The target is a DUF1934 domain-containing protein from Ligilactobacillus faecis.

Target sequence: MVVKAQEVTITLKTIQTQANDVEEYDLETKGELFQKGETLYLRYEEELEGQTVKTTFKIKDEQLLLTRRERALSSSLDLRPGQLTTTRYQTQYGALYLEVNCLKYTFKRVDEKTGQLKATYELSNGQEILGKYKLRLQFKA

Starting nanobody (VHH), numbered sequentially along the chain: QVQLQESGGGLVQAGGSLRLSCAASGNISSRSEFGWYRQAPGKEREFVAAIPPYGFTFYADSVKGRFTISRDNAKNTVYLQMNSLKPEDTAVYYCASGGNRYWGQGTQVTVSS

All structures and binding effects described here are computed predictions, not measurements.

## Mutant 1: R101S+Y102D

Both mutations lie in the binder's CDR3. R101 hydrogen-bonds to the backbone of target G50, rests against Q51 and sits near the like-charged R71, while binder Y102 lies against target E49. Predicted binding is weaker, and the starting design remains the running best. The mutant cannot be placed reliably on the target, so its contacts are unknown. An aspartate near target E49 may be unfavorable, but neither mutation is tested alone.

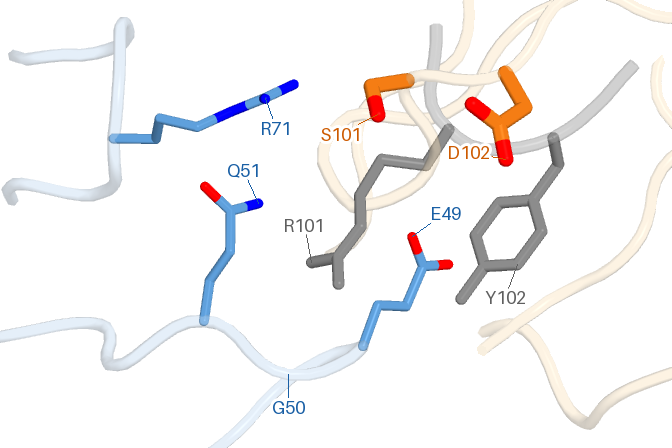
R101S+Y102D with target E49, G50, Q51 and R71; in close-ups, old side chains are gray, new ones orange and target residues blue. These views use one predicted model apiece and draw its polar contacts as dashes; only those that persist from model to model count as bonds in the text.

## Mutant 2: E33I+F56Y

In CDR1, E33 hydrogen-bonds to target Q92 and Y93 and packs against the latter. In CDR2, F56 touches target L96, L98 and L130. The pair is predicted to boost binding greatly, and the mutant becomes the running best.

I33 makes nonpolar contact with target L73, T91 and Y93. Y56 keeps target L96 and L98 and adds a hydrogen bond to the backbone of Y97. Elsewhere, binder P53 reaches target Y89, and binder R31 loses its salt bridge to target E46. Isoleucine plausibly suits this largely hydrophobic patch better than a carboxylate, which is costly to remove from water, although the gain cannot be divided between the mutations.

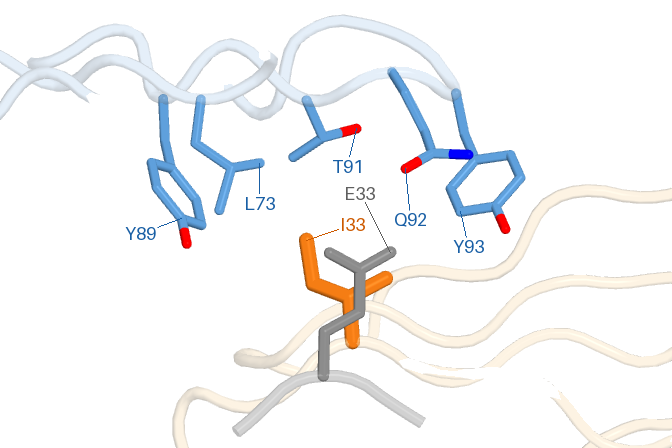
E33I with target L73, Y89, T91, Q92 and Y93.

## Mutant 3: Y56F+F58Y

This mutant moves a hydroxyl from one CDR2 ring to another. Y56 contacts target L96, L98 and the Y97 backbone, and F58 lies against target Y93, G94 and L96. The modelled interaction gets much weaker, so neither mutation is kept. No dependable pose emerges. Losing the hydrogen bond at 56 or adding a polar group at 58 could each contribute.

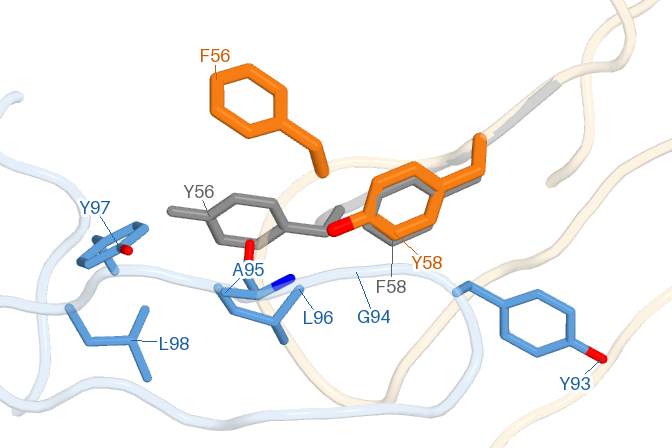
Y56F+F58Y laid onto the earlier design's pose, with target Y93, G94, L96, Y97 and L98.

## Mutant 4: P52V+G98R

P52 in CDR2 contacts target L96, whereas G98 in CDR3 only grazes target E49, Q51 and R71. Predicted binding is stronger, and both mutations are carried forward.

V52 sits against target T91 and Y93, both of which binder I33 ceases to touch. R98 extends along target L48, E49, Q51 and E70, forming salt bridges with the glutamates. A long, positively charged side chain probably suits this acidic patch because it supplies both packing and complementary charge where glycine offers neither. This comparison does not separate its contribution from that of V52.

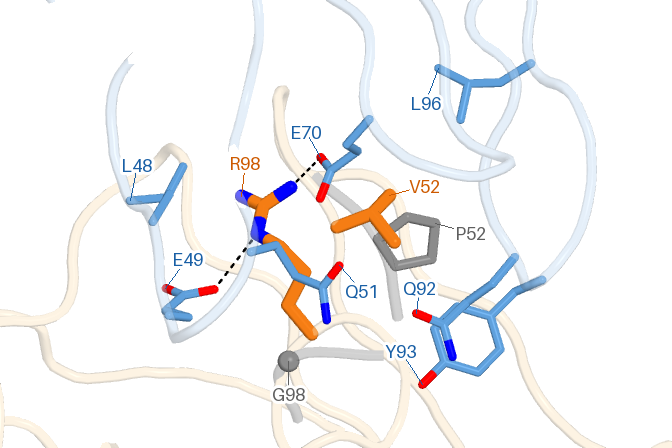
P52V+G98R with target L48, E49, Q51, E70, Q92, Y93 and L96.

## Mutant 5: Y54F

The mutation removes the hydroxyl from CDR2 residue Y54, which lies among target Y89, L98, L123 and Y133. The modelled interaction gets much stronger, making this mutant the running best.

F54 retains target Y89, L98 and L123, leaves Y133, and picks up Q18 and L130. The likely explanation is that a leucine-rich site accommodates a plain aromatic ring more readily than one bearing a polar group. Contacts also shift in CDR1, which may add to the gain: S29 and S30 now hydrogen-bond to target Y25, and I33 returns to target Y93.

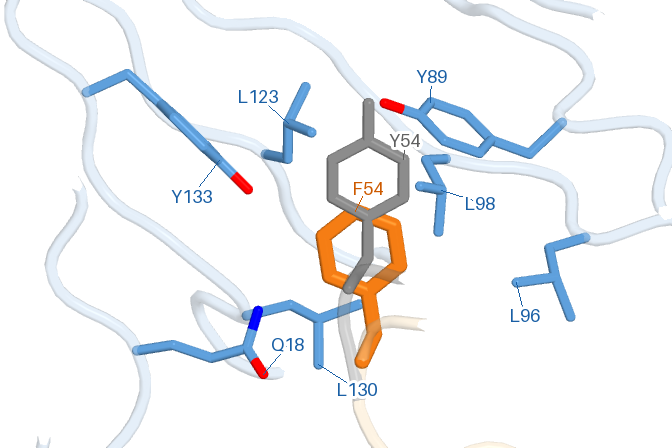
Y54F with target Q18, Y89, L98, L123, L130 and Y133.

## Mutant 6: G35T

G35, at the end of CDR1, makes only marginal contact with target Y93. Threonine here is predicted to diminish binding sharply and is not retained. T35 packs against and hydrogen-bonds to target Y93, but binder I33 and Y37 lose their packing on that ring. The added side chain seems to crowd a site that already fits the tyrosine.

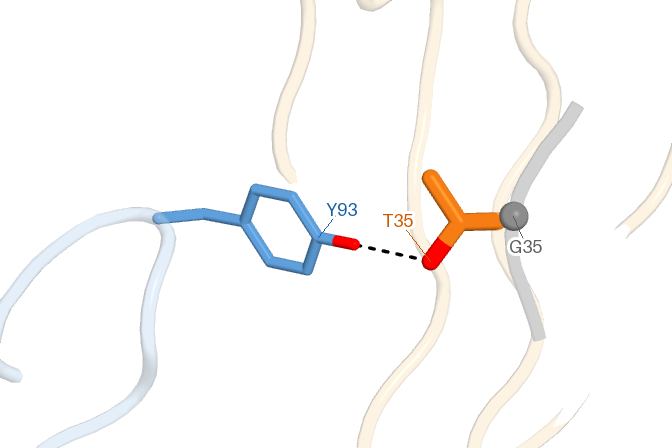
G35T with target Y93.

## Mutant 7: S32R+G99A

S32 in CDR1 hydrogen-bonds to target E49, and G99 in CDR3 uses its backbone to bond to target Q92. With both replaced, predicted binding is far weaker, and the running best is unchanged. R32 forms a salt bridge with target E49, but A99 merely brushes target Q51, R71 and Q92, and binder S29 and S30 release target Y25. Alanine may disfavor a backbone shape open to glycine, or arginine may displace CDR1.

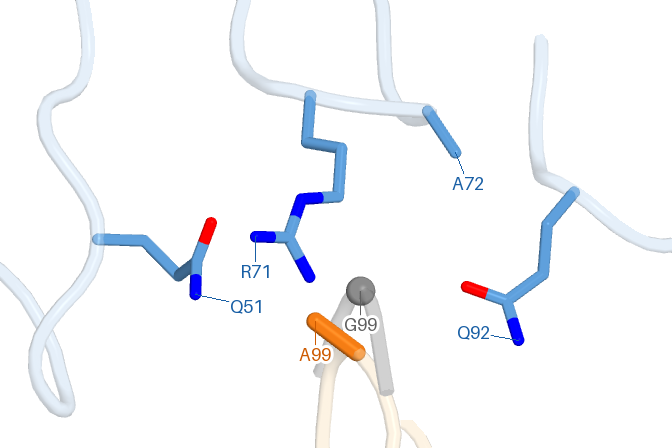
G99A with target Q51, R71, A72 and Q92.

## Mutant 8: F58S

Serine replaces the CDR2 ring that covers target Y93 and G94. The modelled interaction gets much weaker, so F58 stays. S58 scarcely reaches target Y93, while binder V52 loses target T91 and binder F54 loses target L130. A small polar residue apparently cannot replace the broad nonpolar face of phenylalanine, which may also help to position the rest of CDR2.

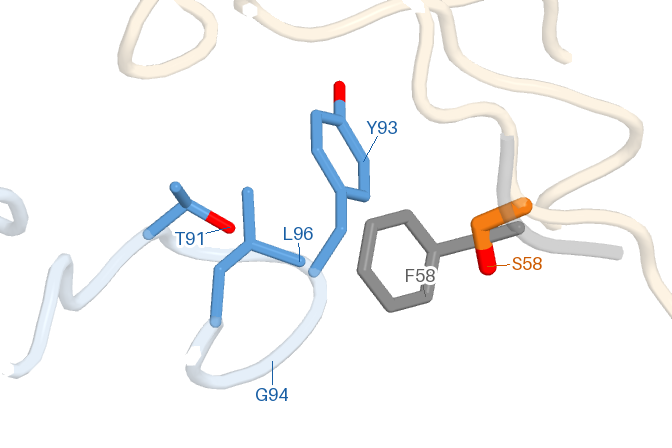
F58S with target T91, Y93, G94 and L96.

## Mutant 9: F58E+R98Y

Binder F58 rests on target Y93 and G94. Binder R98 forms salt bridges with target E49 and E70 and also touches L48, Q51 and A72. The combination is predicted to diminish binding greatly and is discarded. Its placement is too uncertain for contacts to be assigned. Chemically, it puts a charge on a packing surface and removes the partner of the target glutamates, and either could be costly.

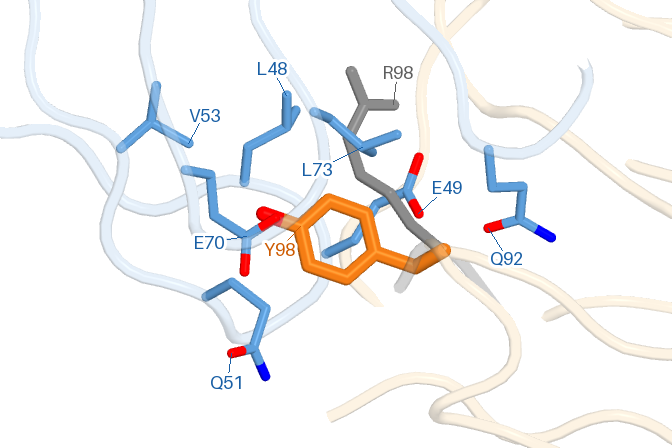
R98Y with target L48, E49, Q51, V53, E70, L73 and Q92.

## Mutant 10: S29W+N100Y

Large aromatics replace small polar residues: S29 in CDR1, which hydrogen-bonds to target Y25, and N100 in CDR3, which hydrogen-bonds to target Q92 and Y93. Predicted binding is much weaker, and the running best stands. W29 only skims target E23 and E49, and Y100 finds no consistent partner. The mutant appears to give up hydrogen bonds without gaining useful packing.

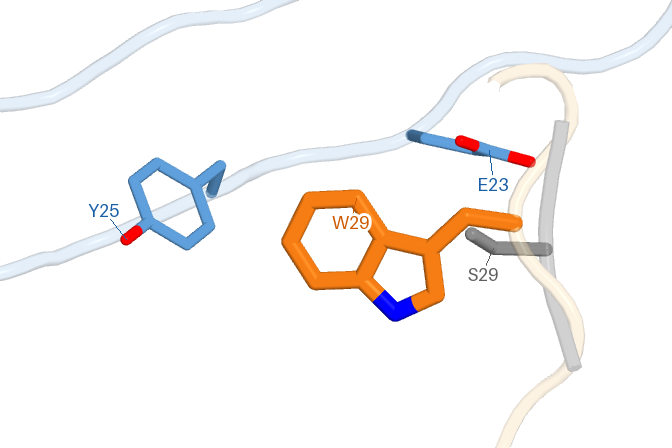
S29W with target E23 and Y25.

## Mutant 11: S29H+F58V

Binder S29 bonds to target Y25, and binder F58 lies over target Y93 and G94. These substitutions are predicted to diminish binding substantially, and neither is adopted. H29 makes only glancing contact with target E23, L48 and E49. V58 touches target Y93 and L96, but binder Y37 loses its hydrogen bond to Y93. Binder R31 gains bonds to target Y25 and E46, which evidently do not make up for the losses.

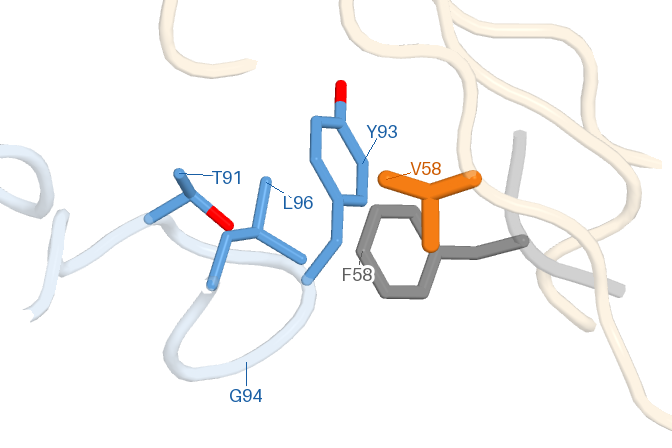
F58V with target T91, Y93, G94 and L96.

## Mutant 12: F58Y+R98N

This pair adds a hydroxyl to the binder ring on target Y93 and G94 and replaces the arginine that bridges target E49 and E70. The modelled interaction gets weaker, leaving the running best in place. Y58 keeps target Y93 but not G94. N98 hydrogen-bonds to target Q51 and, through the backbone, to R71, while binder R31 takes up a salt bridge with target E70. These substitute contacts may partly offset the missing arginine.

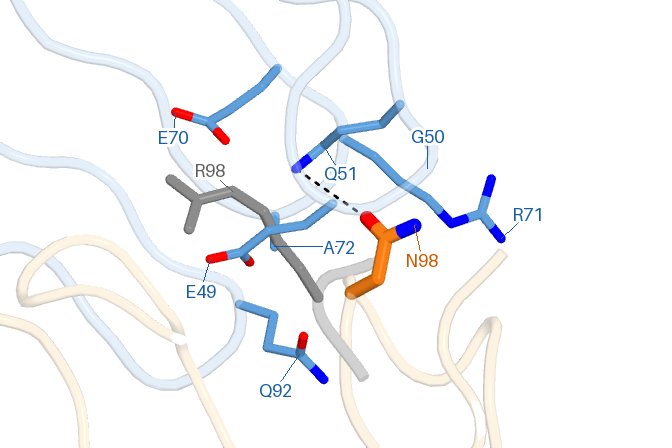
R98N with target E49, G50, Q51, E70, R71, A72 and Q92.

## Mutant 13: R98G

Binder R98, which spans target L48, E49, Q51, E70 and A72, reverts to the starting glycine. Predicted binding is far weaker, so arginine is retained. G98 preserves only the backbone hydrogen bond to target Q51, and binder S29, S30 and R31 lose their contacts with target Y25. This single mutation isolates the value of the arginine side chain, which probably acts both directly and by steadying the neighboring interface.

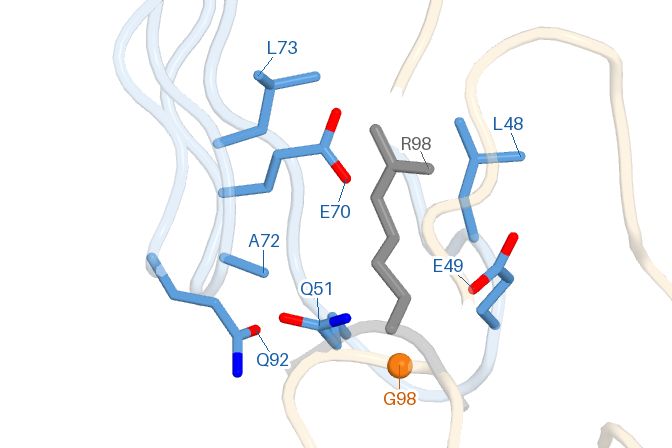
R98G with target L48, E49, Q51, E70, A72, L73 and Q92.

## Mutant 14: Y56L+R98E

In the running best, Y56 contacts target L96 and L130, and R98 pairs with target E49 and E70. The modelled interaction gets much weaker, and the mutant is dropped. L56 still fits against target L96, L98 and L130. E98 hydrogen-bonds to target Q51 but brings negative charge close to E49 and E70. Repulsion is a plausible cause, though a cost from Y56L cannot be excluded.

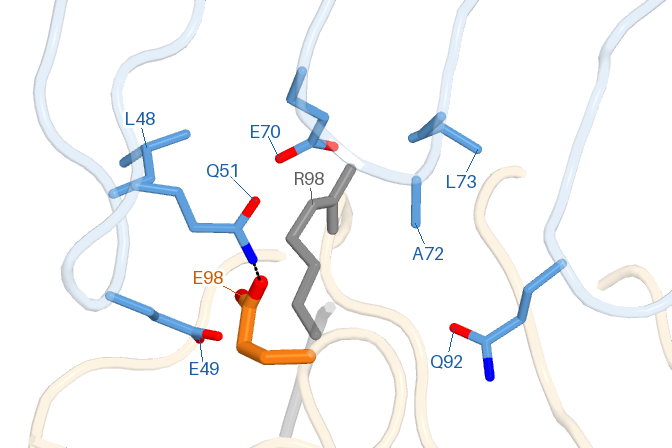
R98E with target L48, E49, Q51, E70, A72, L73 and Q92.

## Mutant 15: F58V+G99L

Aliphatic residues replace binder F58, which sits on target Y93 and G94, and binder G99, whose backbone bonds to target Q92. Together they are predicted to diminish binding severely, and neither is carried forward. There is no trustworthy pose to explain the result. It agrees with earlier losses in mutants that shrink residue 58 or enlarge residue 99.

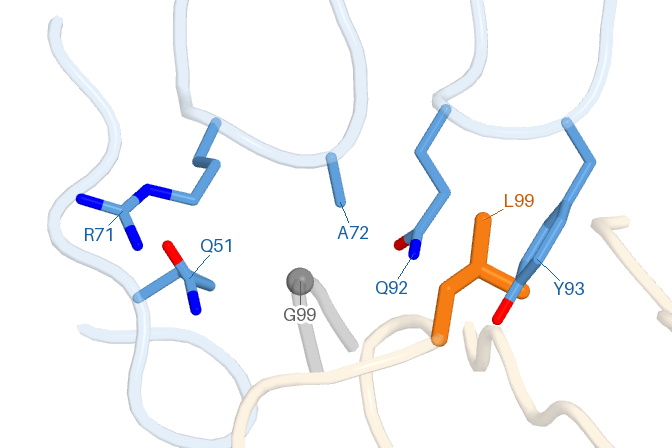
G99L laid onto the earlier design's pose, with target Q51, R71, A72, Q92 and Y93.

## Mutant 16: S32K

Lysine replaces the CDR1 serine that hydrogen-bonds to target E49. Predicted binding is much weaker, and S32 is kept. K32 forms a salt bridge with target E49, yet binder S29 and S30 lose their bonds to target Y25, and binder Y37 no longer packs against target Y93. The same losses accompany R32 in mutant 7, suggesting that a long side chain here disturbs more than its salt bridge repays.

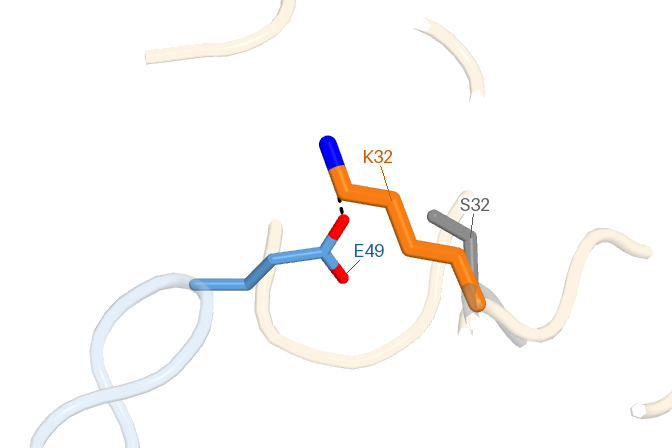
S32K with target E49.

## Final design

The overall best is mutant 5, which carries E33I+P52V+Y54F+F56Y+G98R. Its predicted binding is far stronger than that of the starting design, and its interface is modelled with confidence.

Final sequence: QVQLQESGGGLVQAGGSLRLSCAASGNISSRSIFGWYRQAPGKEREFVAAIVPFGYTFYADSVKGRFTISRDNAKNTVYLQMNSLKPEDTAVYYCASRGNRYWGQGTQVTVSS

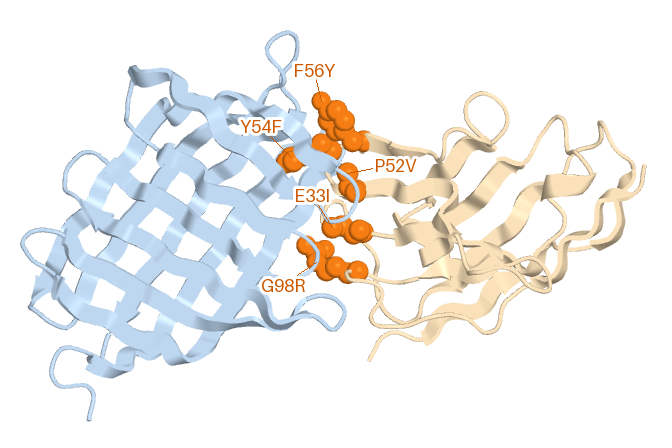
The final complex, with the target pale blue, the binder pale orange and side chains that differ from the start as orange spheres.

## What the target favors

The predictions favor a largely hydrophobic CDR2, with phenylalanine rather than tyrosine at 54, against target Y89, L98, L123 and L130, and phenylalanine at 58, over target Y93 and G94. Binder I33, V52 and Y56 extend this packing, although none is tested alone. Target Y93 is central, surrounded by binder I33, Y37, F47, A50, F58 and N100. At binder position 98, arginine is favored opposite target E49 and E70. Small polar residues at binder positions 29, 30, 32 and 100 supply hydrogen bonds.

The predictions argue against shrinking binder F58, removing or reversing the charge at 98, placing a long basic residue at 32, or adding bulk at G35. Larger residues at 29, 99 and 100 also look unfavorable, on the evidence of paired mutations only. A new salt bridge or hydrogen bond is not expected to help if it displaces the contacts around target Y25 and Y93.